A proline, set in a loop just past a helix and followed by an asparagine and an arginine, marked the site on this target, a transcriptional regulator from Paenibacillaceae (possibly just one domain of it). Nearby lay methionines, phenylalanines and a pair of helical glutamates. The binder was a nanobody.

Target sequence: MTVILKPGVLDNLRNDMKMNDQEFSEFIGVSRSQLWRAKLPAVDKRFSLGKDFIAKVLAAFPNRTFEDIFFLDKVSHVCDKEISA

Starting nanobody: QVQLQESGGGLVQTGGSLRLSCKASGRTVRIKTLAWSRQAPGKQREFVASIHRYEDITYYSGSVKGRFTVSRDNAKETVYLQMNDLKPEDSAVYYCAASTRSGELTDPDDYAYWGRGTQVTVSS

Here is the predicted structure of the unmutated complex.
Amino acid sequence: MTVILKPGVLDNLRNDMKMNDQEFSEFIGVSRSQLWRAKLPAVDKRFSLGKDFIAKVLAAFPNRTFEDIFFLDKVSHVCDKEISA
Amino acid sequence: QVQLQESGGGLVQTGGSLRLSCKASGRTVRIKTLAWSRQAPGKQREFVASIHRYEDITYYSGSVKGRFTVSRDNAKETVYLQMNDLKPEDSAVYYCAASTRSGELTDPDDYAYWGRGTQVTVSS
């Protein structure tokens, strides 16, 4: 079970707020590195998206739900492994 | 640091209207909430209204709900308080406040930055 960012959602928020990556990371309360790692593909060894990142993003955007910003990627892995194995 | 400057206070008759402004300057990037509080002589400072800096989220105290409207203009880094149907009980110094936190932040200790205030006096 892997939490990943929905494509483009955070970048669209940043653009709407007219912020660069440094300003946006400061607004959320995360480092630029944490923001960059969370945007990587989940298969990348540098990918990192933990509960602290999730909590800070949701606290920064109280009108947004978890499902507005994040995707829980568990269904395709379970189905693929059971069928292909 | 963040500096907040209120303006727009004054003397107004009961039933009248005023609009307050609060200009934010300095290192404002981490500010998530802007708010108005007020303090009448001999009373505790009380929450009036707040607005999230970027999302459409507002909160109002029960005593002002329906009469006051908080709004923002982010291009001007300014938040407003439109006060309608003013009553003598609304007479106070009105303070602008800012927080790096989100939510319904009604406690004065939720806010790290404060303006110097603007006097509103509502006559009978």

Numbering runs sequentially along each chain and follows no antibody scheme. All structures and effects on binding described here were computed, and none was measured at the bench.

## Variant 1: Asp109Ser

With Asp109Ser in CDR3, the complex was predicted to stay about as stable as before. Neither aspartate nor serine made a lasting contact with the target, so the lost charge apparently mattered little. The starting design remained the running best.

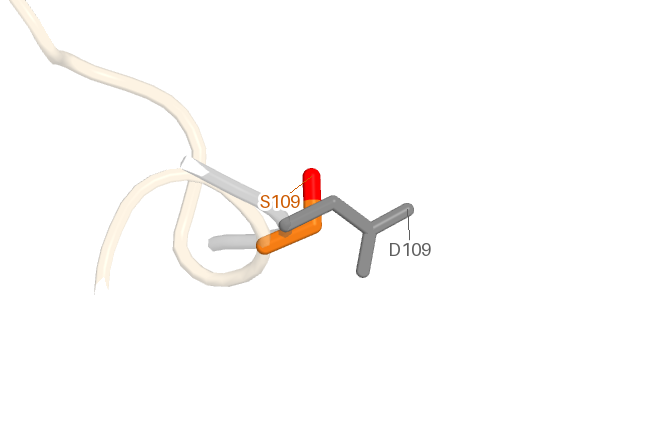
Asp109Ser, with the old side chain in gray and the new in orange; target residues, blue in the close-ups, are too distant to appear here. Each close-up shows one of several predicted models, with close polar atoms joined by dashes; the description keeps to bonds found in a majority of the models.

## Variant 2: Glu55Lys

With Glu55Lys in CDR2, the nanobody's hold was expected to loosen greatly. The glutamate had lain against the target's Phe61 and Asn63, hydrogen-bonded to the Asn63 backbone and formed a salt bridge with Arg64. The lysine variant could not be placed reliably, plausibly because it brought a positive charge up to that arginine.

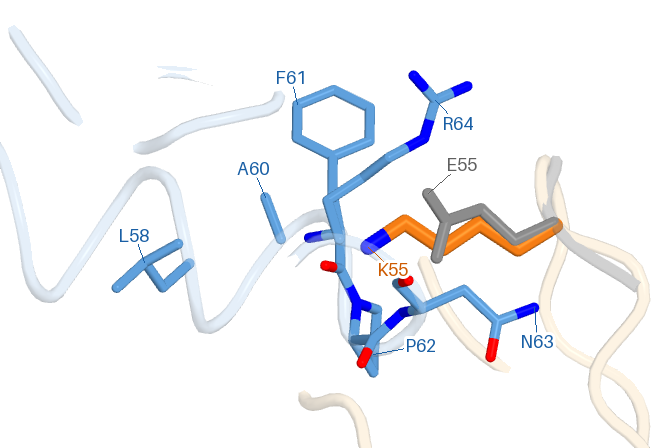
Glu55Lys, laid onto the earlier design's pose, with target residues including Phe61, Asn63 and Arg64.

## Variant 3: Glu55Asp

The Glu55Asp variant was predicted to bind less strongly. Aspartate kept the negative charge, yet no dependable pose emerged. Being one methylene shorter, it may have been unable to reach the target's Arg64 and the Asn63 backbone together. Glutamate stayed.

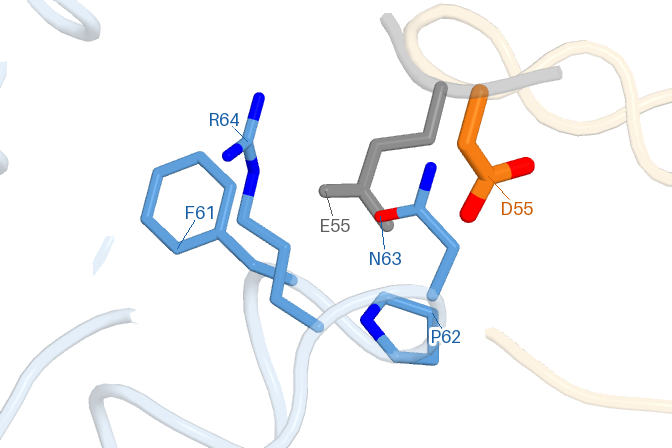
Glu55Asp beside the target's Phe61, Pro62, Asn63 and Arg64.

## Variant 4: Arg30Lys and His52Tyr

Predicted affinity with Arg30Lys in CDR1 and His52Tyr in CDR2 was essentially unaltered. Lys30 rested on the target's Glu26 as the arginine had. Tyr52 still met the target's Pro62 but lacked the histidine's hydrogen bond to the Ala60 backbone, and the binder's Glu55 lost touch with Phe61 and its salt bridge to Arg64. The contacts do not explain why these losses cost so little. Neither mutation was kept.

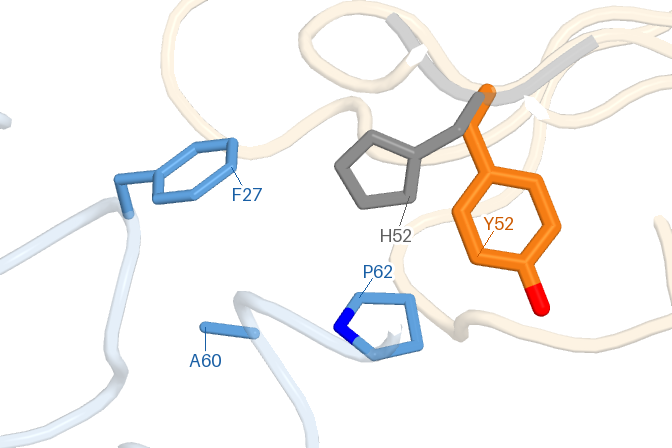
His52Tyr with the target's Phe27, Ala60 and Pro62.

## Variant 5: His52Asp

The story for His52Asp was one of far poorer predicted binding. The histidine's contacts with the target's Ala60 and Pro62 gave way to an uncertain pose. Since tyrosine had been tolerated, at least alongside Arg30Lys, a ring against the proline may matter more than the hydrogen bond. Aspartate would also be costly to bury there.

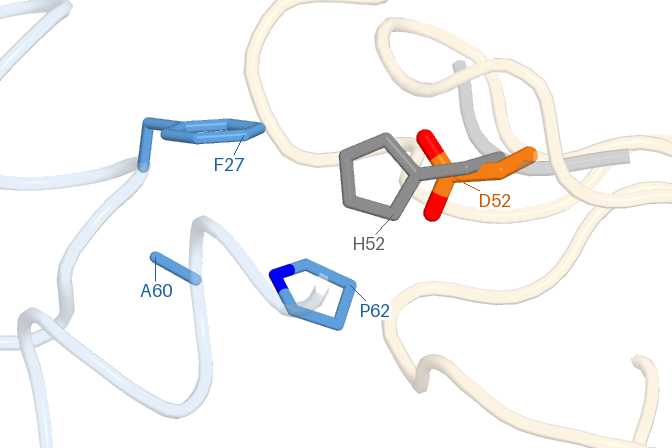
His52Asp with the target's Phe27, Ala60 and Pro62.

## Variant 6: Ser102Met

Judged against the running best, the modelled hold of Ser102Met was looser. This CDR3 serine had hydrogen-bonded to the backbone of the target's Ala59, and with methionine the complex had no convincing arrangement. The long side chain may have been too bulky so close to the helix.

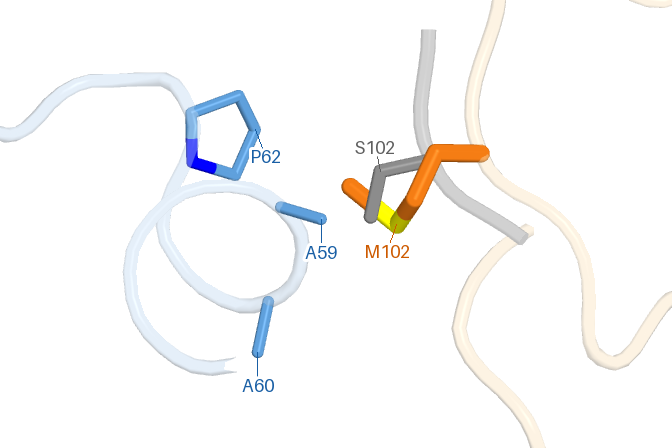
Ser102Met near the target's Ala59, Ala60 and Pro62.

## Variant 7: Tyr54Leu

Owing to Tyr54Leu in CDR2, the computed complex weakened. The tyrosine had nestled among the target's Met17, Met19 and Phe27, whereas the leucine variant found no trustworthy pose. Leucine is hydrophobic too, but it probably lacked the reach and flat face to cover this patch. The starting design still led.

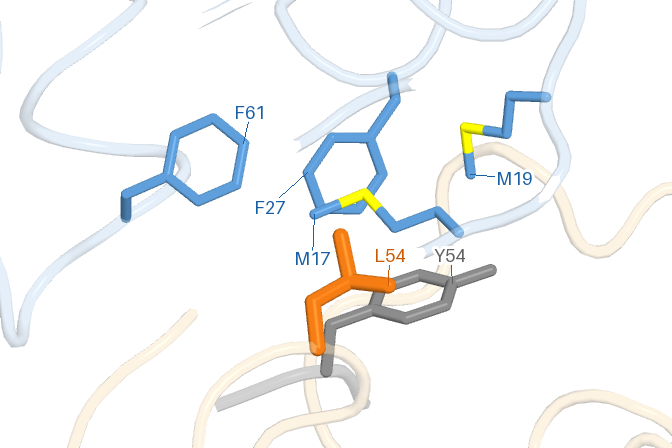
Tyr54Leu with the target's Met17, Met19, Phe27 and Phe61.

## Variant 8: Tyr54Phe and Ser102Ala

Provided Tyr54Phe and Ser102Ala were both present, the hold was predicted to tighten greatly. Phe54 kept the tyrosine's contacts with the target's Met17, Met19 and Phe27. Ala102 gave up the hydrogen bond to Ala59 and leaned on the target's Pro62.

Each mutation removed a hydroxyl, which may have suited these nonpolar surfaces, but neither was tried alone, so the credit belongs to the pair. This became the running best.

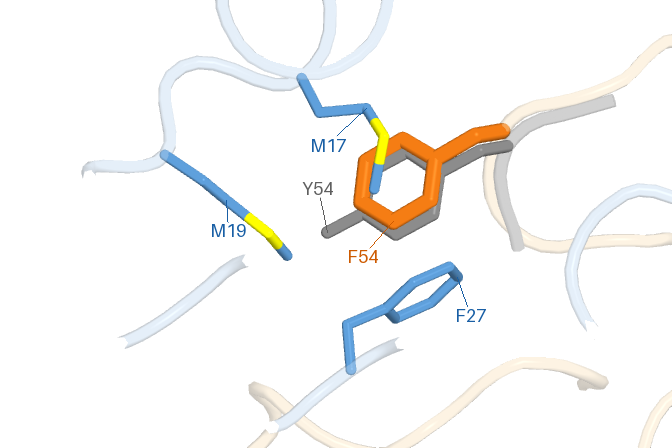
Tyr54Phe among the target's Met17, Met19 and Phe27.

## Variant 9: Glu55Val

The Glu55Val variant probably bound less strongly, going by the prediction. Valine still touched the target's Asn63, but the Phe61 contact, the backbone hydrogen bond and the Arg64 salt bridge were gone. A short hydrocarbon side chain has no way to replace those polar interactions, and glutamate was retained.

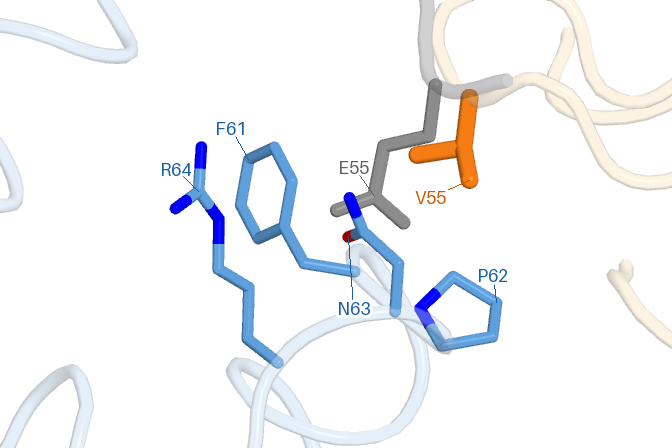
Glu55Val beside the target's Phe61, Pro62, Asn63 and Arg64.

## Variant 10: Lys32Val

Computed affinity for Lys32Val in CDR1 was severely compromised. The lysine had lain along the target's Phe27 and Ala60 and hydrogen-bonded to the Phe27 backbone. With valine, the nanobody's position became uncertain. Both the length of lysine and its terminal amine were likely useful, and valine offered neither.

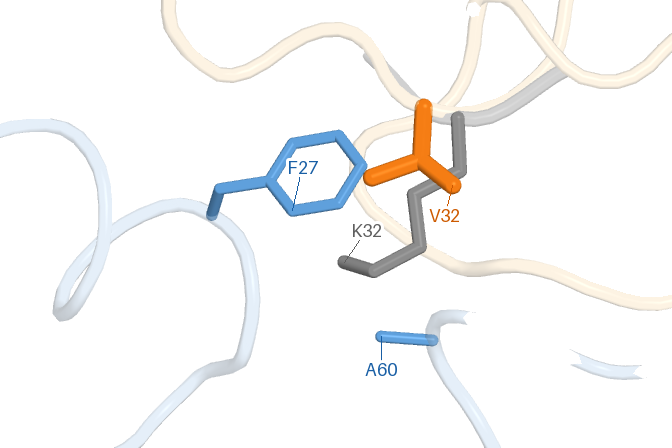
Lys32Val with the target's Phe27 and Ala60.

## Variant 11: Asp56Ser

For Asp56Ser in CDR2, the upshot was much the same predicted binding. Both residues only grazed the target's Asn63. The hydrogen bond to Asn63 in the starting design had come from this position's backbone, which also suggests a minor role for the side chain. The mutation was not carried forward.

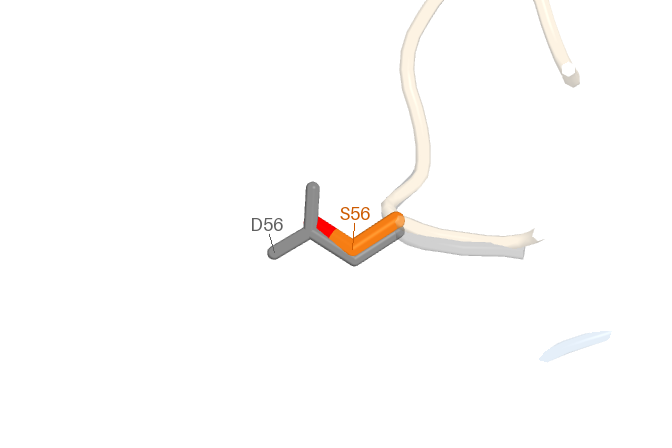
Asp56Ser, with no target residue near enough to be drawn.

## Variant 12: Val29Arg and Phe54Ile

Compared with the running best, the predicted hold with Val29Arg and Phe54Ile was far looser. Val29, in CDR1, had sat against the target's Glu23 and Glu26, and Phe54 against Met17, Met19 and Phe27. No reliable pose survived. Arginine might have been too large despite its complementary charge, and isoleucine, like leucine earlier, removed the ring, but the two effects cannot be separated.

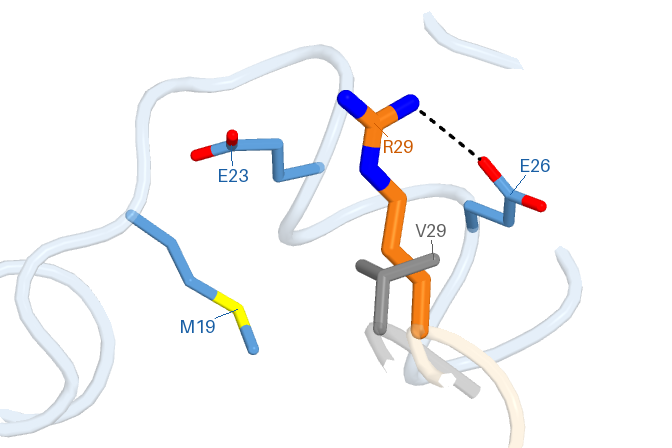
Val29Arg near the target's Met19, Glu23 and Glu26.

## Variant 13: Val29Met

As a result of Val29Met, the modelled complex weakened sharply. Methionine met the target's Glu23 and Glu26 just as valine had, but the binder's Arg27 lost a salt bridge that it made with Glu26 in the running best. The longer side chain may have nudged CDR1 out of place, so a compact residue seems to fit better. Valine stayed.

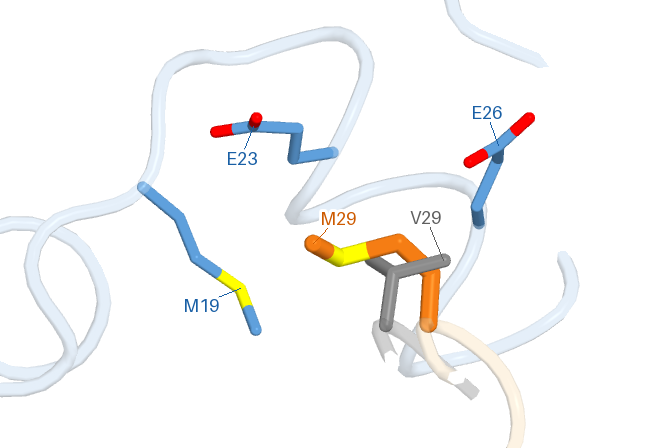
Val29Met near the target's Met19, Glu23 and Glu26.

## Variant 14: Arg27Tyr

With Arg27Tyr in the binder's CDR1, the hold was expected to tighten. The salt bridge to the target's Glu26 was replaced by a hydrogen bond and close packing against the same residue. Exposed salt bridges often contribute little, and a rigid ring may have covered the glutamate better while still giving it a polar partner. This became the running best.

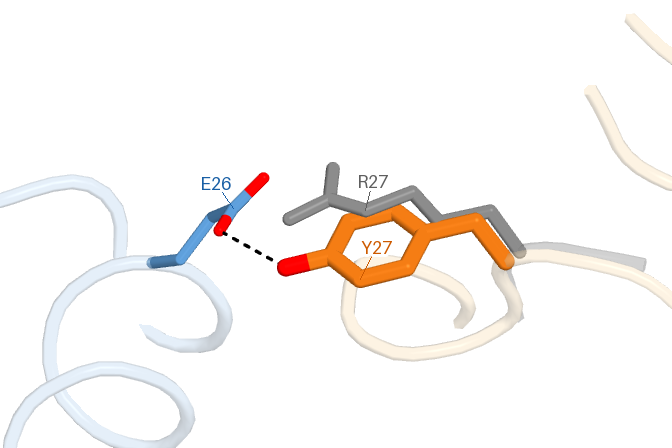
Arg27Tyr with the target's Glu26.

## Variant 15: Ile57Tyr

The Ile57Tyr variant was predicted to bind more strongly. Like isoleucine, this CDR2 tyrosine lay on the target's Pro62 and Asn63, and the neighboring binder residue Asp56 regained its backbone hydrogen bond to Asn63. Aromatic rings stack well on proline, which may have seated the loop more snugly. The mutation joined the running best.

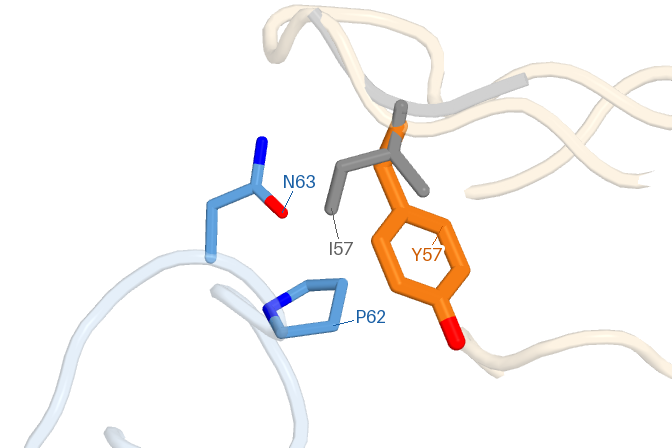
Ile57Tyr with the target's Pro62 and Asn63.

## Variant 16: Glu55Val and Asp109Ser

Predicted affinity with Glu55Val and Asp109Ser together was badly compromised. Glu55 had still been engaging the target's Phe61, Asn63 and Arg64, while Asp109 had no persistent partner, and the variant could not be placed with any certainty. The earlier single mutations point to Glu55Val as the likelier cause, though they were made in other backgrounds and do not explain the larger drop. Neither was kept.

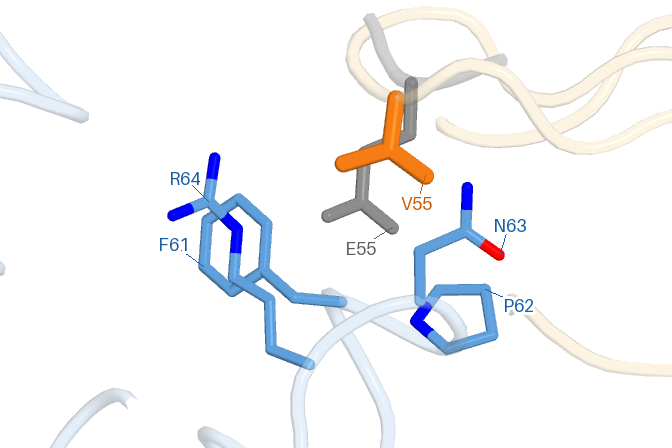
Glu55Val, laid onto the earlier design's pose, with the target's Phe61, Pro62, Asn63 and Arg64.

## The final design and what the target wants

The best design overall was variant 15, carrying Arg27Tyr, Tyr54Phe, Ile57Tyr and Ser102Ala. It was predicted to bind far better than the start, with a confidently modelled interface.

Final nanobody: QVQLQESGGGLVQTGGSLRLSCKASGYTVRIKTLAWSRQAPGKQREFVASIHRFEDYTYYSGSVKGRFTVSRDNAKETVYLQMNDLKPEDSAVYYCAASTRAGELTDPDDYAYWGRGTQVTVSS

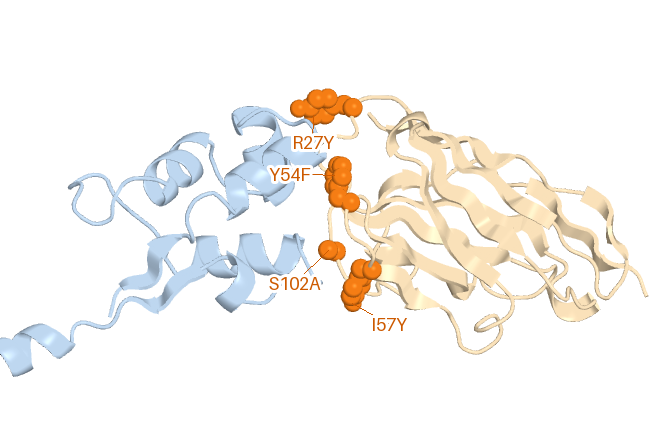
The whole final complex, with the target in pale blue, the binder in pale orange and the side chains that differ from the start as orange spheres.

The predictions favored aromatic rings around the target's Pro62, with histidine at binder position 52 and tyrosine at 57, and a small residue at 102 beside Ala60 and Pro62. The target's Met17, Met19 and Phe27 called for another ring at binder position 54, where phenylalanine did best in combination with Ala102.

Among the polar contacts, the predictions favored a full-length glutamate at binder position 55 for the target's Asn63 and Arg64, and lysine at 32 for the backbone of the target's Phe27. Around the target's Glu23 and Glu26, they preferred tyrosine at binder position 27 and a compact valine at 29. Positions 56 and 109 accepted serine, and 30 accepted lysine in the one pairing tried.

By the same predictions, a binder should avoid shortening Lys32 or Glu55, removing or reversing the charge at 55, putting aspartate at 52, trading the ring at 54 for an aliphatic side chain, or crowding positions 29 and 102 with long residues.